# Fitting a minibinder to a streptococcal OmpR/PhoB-type domain

The target is an OmpR/PhoB-type domain-containing protein from Streptococcus, and the sequence here may be just one domain of it. The site spans helices, strands and a loop, and offers a mix of aromatic and positively charged side chains.

Target sequence: MDLGDLVIYHVTHEVHIGDRSLELTVKSFELLWILASNPERAFSKTELYEKVWQEEYVDDSNTLNVHIYALRQELTKYTNSNTPAIKTVWGLGYKMERPRD

Starting binder, 93 residues: SELLEREKELKELRNALKKFFKKAKKEGKAKEVKNYFKIIKKEGTIDDLIDFLSNNSPGISIKTGQRLQKIIEKNFPSAKAFADFLIELLESQ

Modelled complex:
């Protein structure tokens, strides 16, 4: 699956930005897959957490926020205009923004 | 008129965030919050700051928060610029 320079192989859990390979935890990979597979779709924190962790979301948990921060760090390391961004949607959750042409 | 609109939007943003920063000072958390802004200023994204504000401003409705997010995205070109604004606002409370 391709989204700009981001390429994801779901079967092997391999992620690339251009020529560079990303090292992600299983949970960070699954978050990235859901977001990147549905660009511009806003996902609630509850929806993302329950899809990835397969357990009930507890509102005072910082687990999801930590993984989103780590994913953003990995995505912004590779300064390329075609790299997609994980956007915050105030009060709801997150979405993957399409990269520019 | 664009300069006037920018000043009006920044005033709206300051007013909306005052309650959160006053609460942080009252609870003795101002230093912790300021340190977080400094970290994001150096190595984070503007969306990390928006995420933080969204998570810590339960009194702001979703509709109002989404308007504030548009104001933030329009008026601040970087995490550095927005973090500097937040630090200044925190210190002014």
């Amino acid at each position: 699956m391709d989204l700009g320079d981001l390429v994801i192989y779901h079967v092997t859990h391999e992620v690339h930005i251009g020529d560079r390979s990303l090292e992600l935890t299983v949970k960070s990979f699954e978050l990235l897959w859901i977001l990147a597979s549905n660009p511009e779709r806003a996902f609630s924190k509850t929806e993302l957490y329950e899809k990835v962790w397969q357990e009930e979301y507890v509102d005072d948990s910082n687990t999801l926020n930590v993984h989103i921060y780590a994913l953003r760090q990995e995505l912004t390391k590779y300064t390329n205009s075609n790299t997609p961004a994980i956007k915050t949607v105030w009060g709801l959750g997150y979405k993957m923004e399409r990269p520019r042409d | 008129s664009e300069l006037l609109e920018r000043e009006k939007e920044l005033k709206e943003l300051r007013n909306a965030l005052k309650k959160f920063f006053k609460k942080a000072k009252k609870e003795g958390k101002a230093k912790e919050v300021k340190n977080y802004f400094k970290i994001i200023k150096k190595e984070g994204t503007i969306d990390d700051l928006i995420d933080f504000l969204s998570n810590n401003s339960p009194g702001i409705s979703i509709k109002t928060g989404q308007r504030l997010q548009k104001i933030i995205e329009k008026n601040f070109p970087s995490a550095k610029a927005f973090a500097d604004f937040l630090i200044e606002l925190l210190e002014s409370q």

The target's helices contribute Lys45, Asn65, Tyr69, Arg72 and Gln73, its strands Lys87, Thr88, Leu92 and Tyr94, and its loop Trp90 and Gly91.

Every structure and effect described here is computed, not measured. Each design is built from and compared with the template, meaning the best design so far. Mutations are always in the binder, and target residues are marked as such.

## Helix 4 and the edges of the site

Q: What do N55D, G65H and Q69N do together?

A: The predicted effect is strongly negative. In the template, Asn55 hydrogen-bonds to target Lys45, Gly65 grazes target Trp90, and Gln69 hydrogen-bonds to the backbone of target Thr88 and Trp90. The variant has no reliable placement on the target. A shorter Asn69 may fall short of that backbone, but any of the three mutations could be responsible.

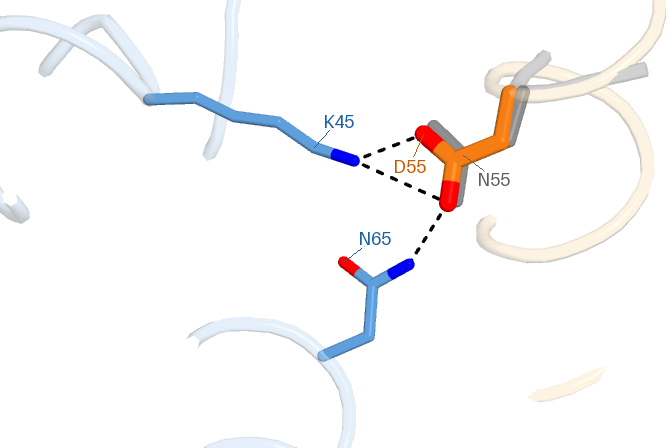
N55D near target Lys45 and Asn65, with the old side chain gray, the new one orange and target residues blue. Dashes in these pictures mark polar contacts in a single prediction; some don't hold up in repeat predictions, and the text doesn't count them.

Q: How does I40T fare in helix 2?

A: It comes out neutral, so the template stays. Ile40 rests against target Tyr69, which the smaller, more polar threonine only brushes. Meanwhile, binder Ile50 picks up contact with target Trp90. The packing at position 40 seems to be dispensable here.

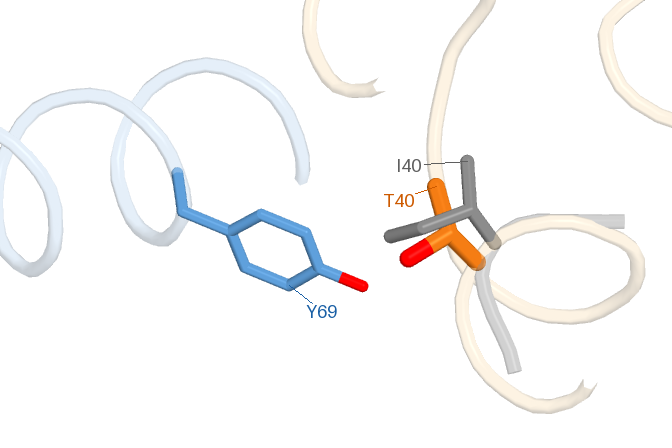
I40T beside target Tyr69.

Q: What about S61Y with Q69R?

A: This pair has a large negative predicted effect. Ser61 originally skims target Trp90 while Gln69 bonds to the target backbone, and the new complex is too uncertain to interpret. Tyrosine adds bulk and arginine brings positive charge toward a basic site, so either could interfere.

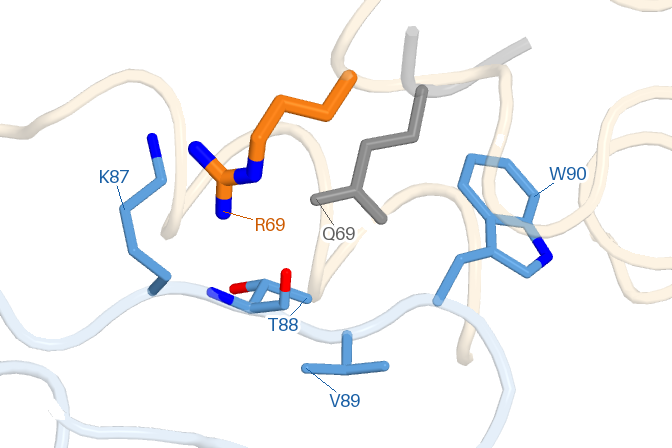
Q69R, laid onto the earlier design's pose, with target Lys87, Thr88, Val89 and Trp90.

Q: What happens with E73V?

A: The prediction is essentially unchanged, and the mutation is not kept. Glu73 forms a salt bridge with target Lys87, whereas valine makes no lasting target contact. Binder Ile50 again meets target Trp90. The bridge may be expendable because binder Asp47 also pairs with that lysine.

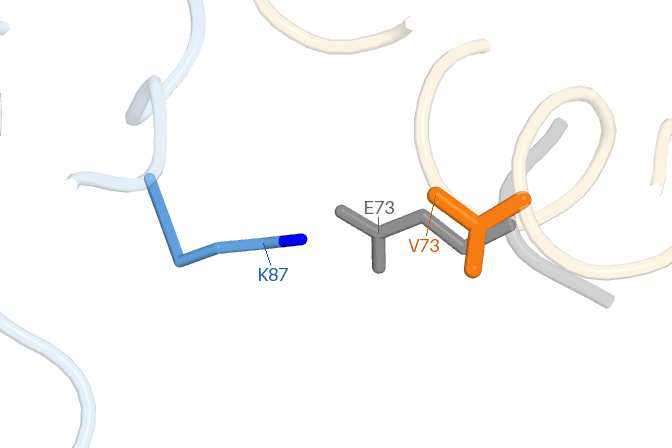
E73V near target Lys87.

## The acidic face of helix 3

Q: How does the interface respond to D51G and L53N?

A: The predicted effect is neutral, leaving the template as it is. Asp51 forms salt bridges with target Lys45 and Arg72, lies against target Thr88 and Tyr94, and hydrogen-bonds to the tyrosine. Glycine retains just a faint touch on that threonine. Asn53 meets target Trp90 as Leu53 does, and binder Asp47 gains packing on target Thr88. The contacts do not explain why losing so much costs so little.

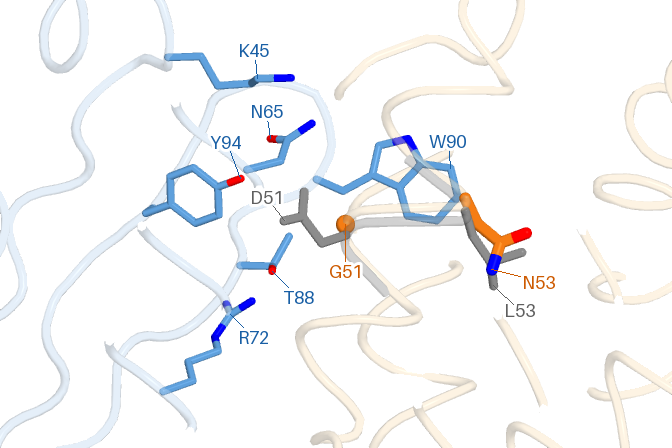
D51G and L53N with target Lys45, Asn65, Arg72, Thr88, Trp90 and Tyr94.

Q: Where do D47T, Q66I and E73W lead?

A: They lead to a strongly negative predicted effect. Asp47 and Glu73 normally pair with target Lys87, Asp47 also hydrogen-bonds with target Thr88, and Gln66 bonds to the backbone of target Trp90. No dependable binding arrangement emerges for the variant. Removing both acidic partners of the lysine is a plausible cause, though it cannot be separated from the other changes in chemistry.

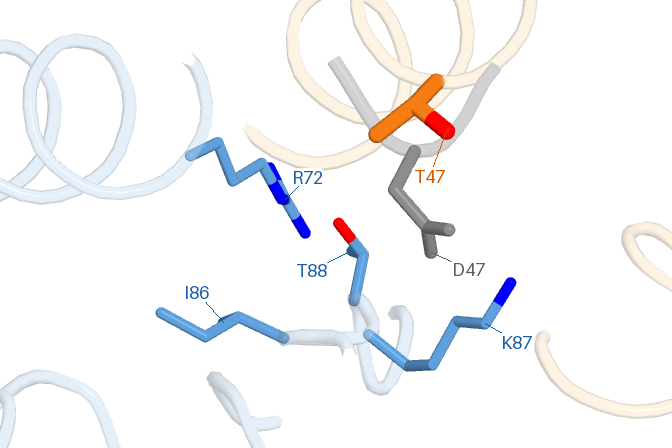
D47T among target Arg72, Ile86, Lys87 and Thr88.

Q: What comes of I40W and D48E?

A: The predicted effect is negative. Trp40 takes over the contact of Ile40 with target Tyr69. Glu48 preserves the salt bridge from Asp48 to target Arg72, but leans on that arginine instead of the tyrosine. Binder Asp51 loses its bridge to target Lys45, while Ile50 gains contact with target Trp90. The larger side chains may shift how helix 3 sits.

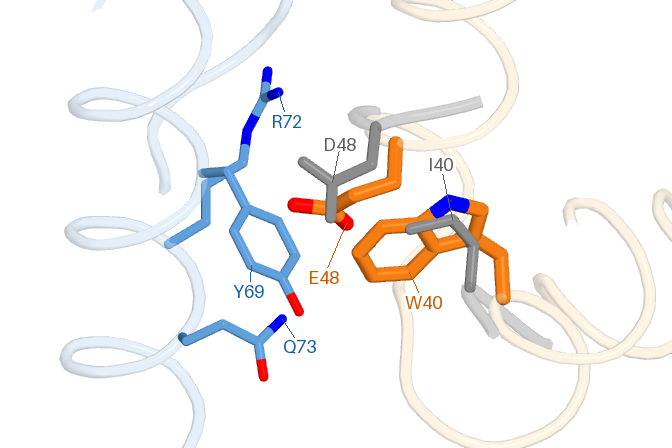
D48E and I40W facing target Tyr69, Arg72 and Gln73.

Q: And the combination of I40V, S54K and I62K?

A: Its predicted effect is negative. Val40 lets go of target Tyr69, while Lys62 lies against target Gly91 just as Ile62 does. Lys54 keeps the contact of Ser54 with target Trp90, but drops its hydrogen bond to the target Gly91 backbone and puts positive charge near target Lys45. Binder Asp51 loses its bonds to target Lys45 and Tyr94 and gains one to target Thr88. Charge repulsion is a likely contributor.

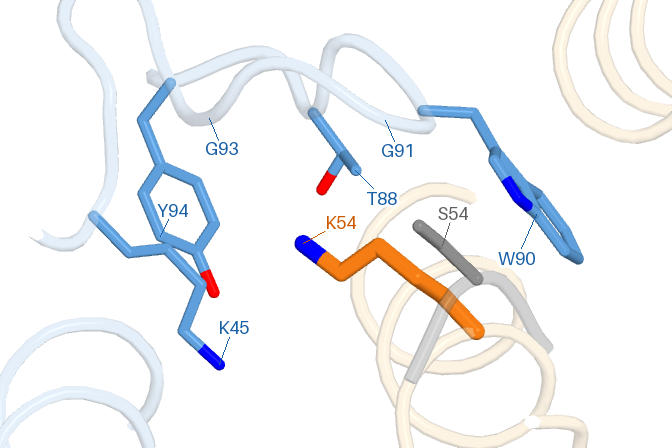
S54K with target Lys45, Thr88, Trp90, Gly91, Gly93 and Tyr94.

## Around target Trp90 and Gly91

Q: What does G65I do on its own?

A: Here the predicted effect is negative. Gly65 makes only glancing contact with target Trp90, and with isoleucine the binder's position becomes uncertain. A side chain that branches close to the backbone may fit poorly beside the ring, but there are no trustworthy contacts to confirm this.

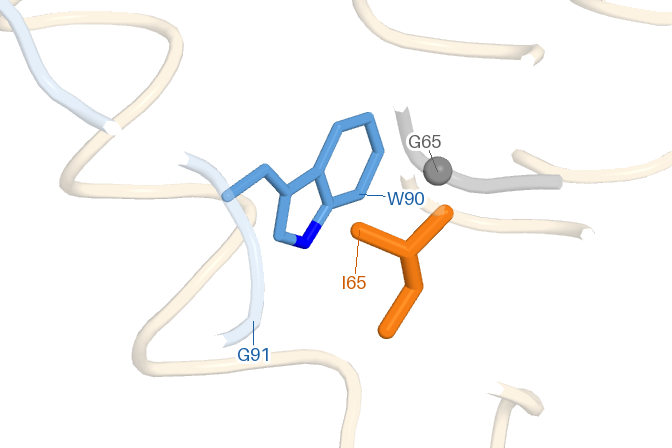
G65I next to target Trp90 and Gly91.

Q: How do D51S, I60M and Q66R play out?

A: Together they have a negative predicted effect. Ser51 replaces the salt bridges and target Tyr94 contacts of Asp51 with hydrogen bonds to target Arg72 and Thr88. Met60 still lies against target Trp90, and Arg66 still bonds to its backbone. Binder Ile62 leaves target Gly91, although Asp47, Ile50 and Asn55 gain contacts. Since the design with Gly51 holds level, lost charge at 51 is unlikely to be the whole explanation.

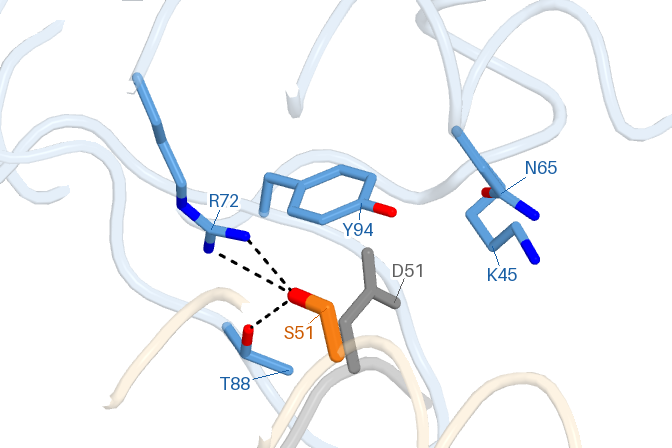
D51S with target Lys45, Asn65, Arg72, Thr88 and Tyr94.

Q: What is the result of S54M plus S61F?

A: The result is a sharply negative predicted effect. Ser54 and Ser61 both border target Trp90, and Ser54 also bonds to the target Gly91 backbone. With methionine and phenylalanine, the binder finds no convincing position. These larger, nonpolar groups may crowd the loop, and methionine lacks the hydroxyl that serine offers for hydrogen bonding.

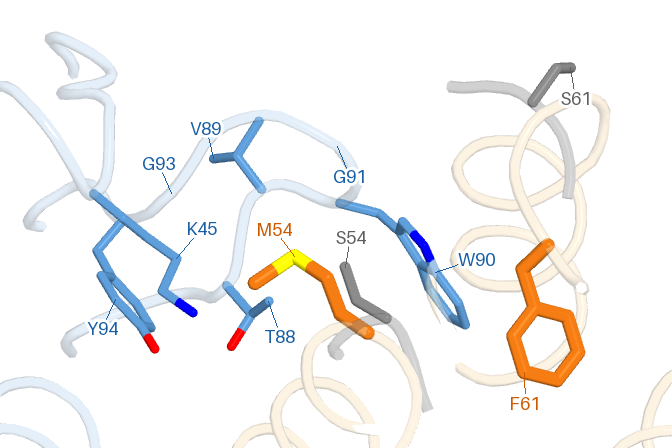
S54M and S61F near target Lys45, Thr88, Trp90, Gly91 and Tyr94.

Q: What follows from E43G and S54D?

A: The predicted effect is positive, and this design becomes the template. Position 43 bonds to target Gln73 through its backbone, which glycine does as well as glutamate. Asp54 retains the serine's contacts with target Trp90 and Gly91, adding a hydrogen bond to the tryptophan and a salt bridge to target Lys45. A short acid beside that lysine is the likelier source of the gain, though neither mutation is tested alone.

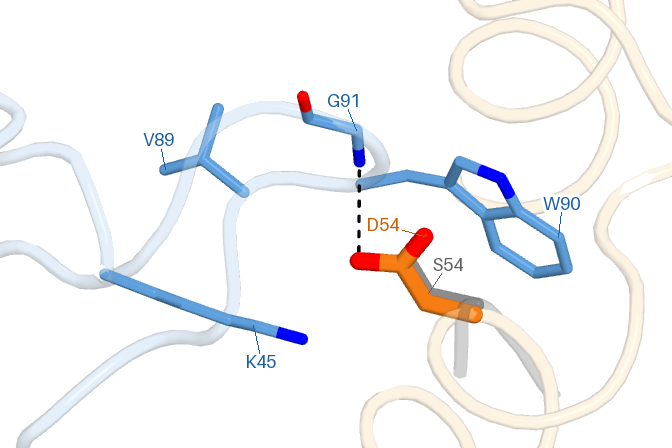
S54D with target Lys45, Val89, Trp90 and Gly91.

Q: How do G44K and D54F compare with this template?

A: Their predicted effect is strongly negative. Gly44 lightly touches target Tyr69 and Gln73, and Asp54 links target Lys45 with the loop. The variant cannot be placed with any certainty. Phenylalanine can supply neither the salt bridge nor the side-chain hydrogen bonding, and lysine may crowd the target helix.

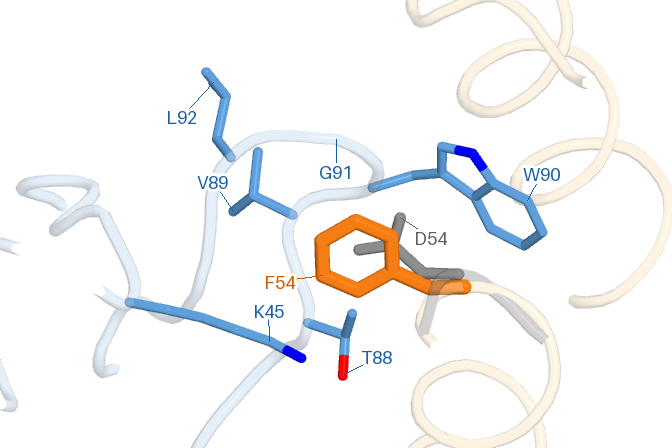
D54F near target Lys45, Thr88, Val89, Trp90, Gly91 and Leu92.

## Helix 4 and neighboring contacts

Q: What does I62R do at the start of helix 4?

A: It has a positive predicted effect and joins the template. Ile62 simply rests on target Gly91. Arginine keeps that contact and adds a hydrogen bond to the glycine's backbone, probably because it combines a long nonpolar stem with a tip that donates hydrogen bonds.

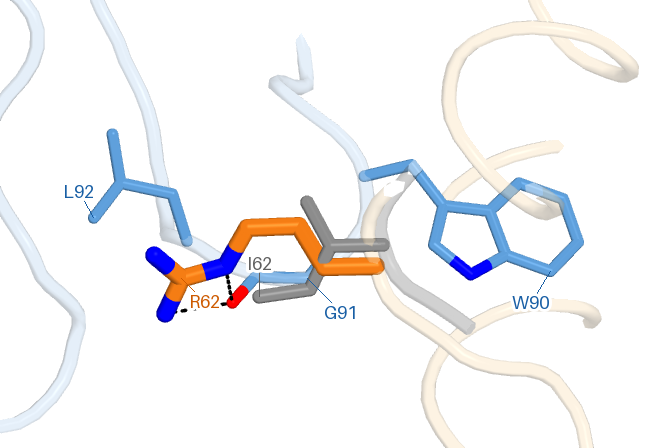
I62R beside target Trp90, Gly91 and Leu92.

Q: What difference does G65Q make?

A: The predicted effect is neutral, so the template keeps glycine. Gln65 turns a grazing contact with target Trp90 into real packing, and binder Leu68 joins in. However, binder Ile60 leaves the ring, and Asp54 and Gln66 lose their hydrogen bonds to that residue. Gains and losses appear to cancel.

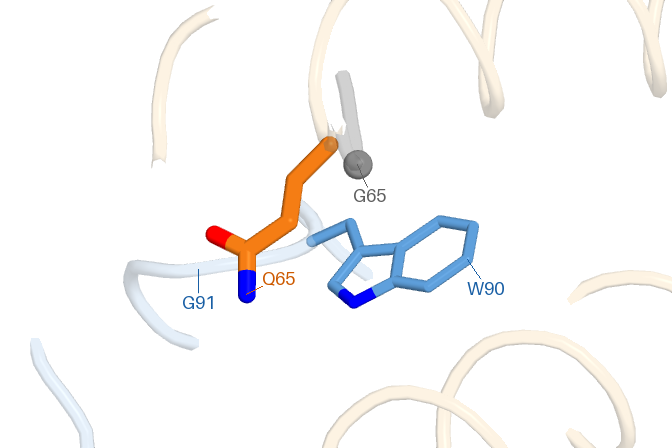
G65Q against target Trp90 and Gly91.

Q: What if I39F, P58K and G65Q come together?

A: The predicted effect is positive, and all three enter the template. Phe39 settles against target Tyr69, which Ile39 scarcely reaches. Neither Pro58 nor Lys58 holds a target contact. Gln65 and Leu68 pack against target Trp90, and binder Ser57 hydrogen-bonds to it, while Ile60 loses its packing there and Asp54 its hydrogen bond. Binder Asp51 trades its bridge to target Lys45 for a hydrogen bond to target Thr88.

Because G65Q alone is neutral, the gain seems to need at least one of its companions, perhaps through aromatic packing or a more flexible loop.

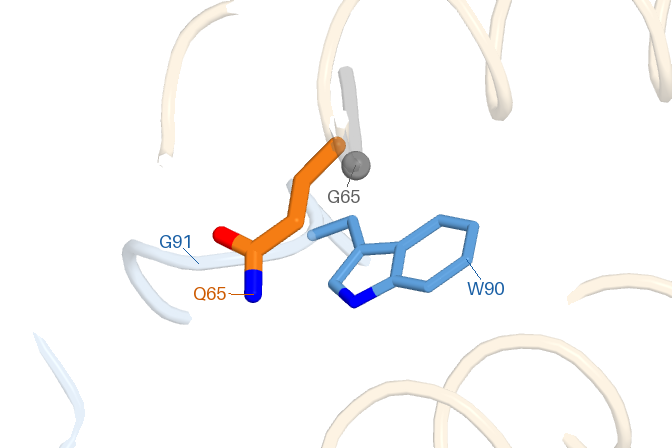
G65Q, in this combination, beside target Trp90 and Gly91.

Q: What is the effect of D47S with K58Y?

A: It is predicted to be negative, and the template stands. Ser47 keeps the hydrogen bonds of Asp47 with target Thr88, but loses the salt bridge to target Lys87 and the packing against both. Tyr58, like Lys58, has no stable target contact, yet binder Ser57 loses its hydrogen bond to target Trp90. Either mutation could contribute.

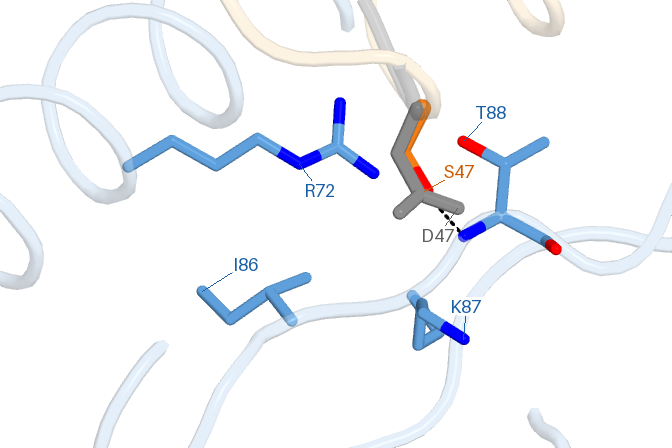
D47S with target Arg72, Ile86, Lys87 and Thr88.

## What this target wants

The best design carries I39F, E43G, S54D, P58K, I62R and G65Q. Its interface is confidently modelled, and it is predicted to be far better than the start.

Final sequence: SELLEREKELKELRNALKKFFKKAKKEGKAKEVKNYFKFIKKGGTIDDLIDFLDNNSKGISRKTQQRLQKIIEKNFPSAKAFADFLIELLESQ

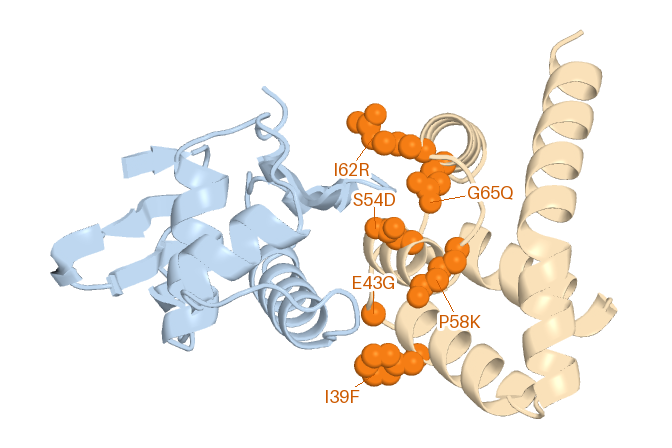
The final complex, with the target pale blue, the binder pale orange and side chains that differ from the start as orange spheres.

The predictions favor short acids along helix 3: Asp47 for target Lys87, Asp48 for target Arg72 and Asp54 for target Lys45. Asp51 also pairs with the arginine, though it and Glu73 appear more replaceable.

They also favor surrounding target Trp90, here with binder Ile50, Leu53, Asp54, Ser57, Gln65, Leu68 and Gln69. Gln69 additionally bonds to the target backbone, and both designs that replace it fare much worse, albeit with other mutations present. Arginine suits position 62, where it ends up against target Leu92. Phe39 and Ile40 cover target Tyr69, while position 43 seems to need only its backbone.

The predictions disfavor isoleucine at 65. With less certainty, since these mutations come in combinations, they argue against positive or bulky side chains at 54, aromatic rings at 61 and removing the charge at 47.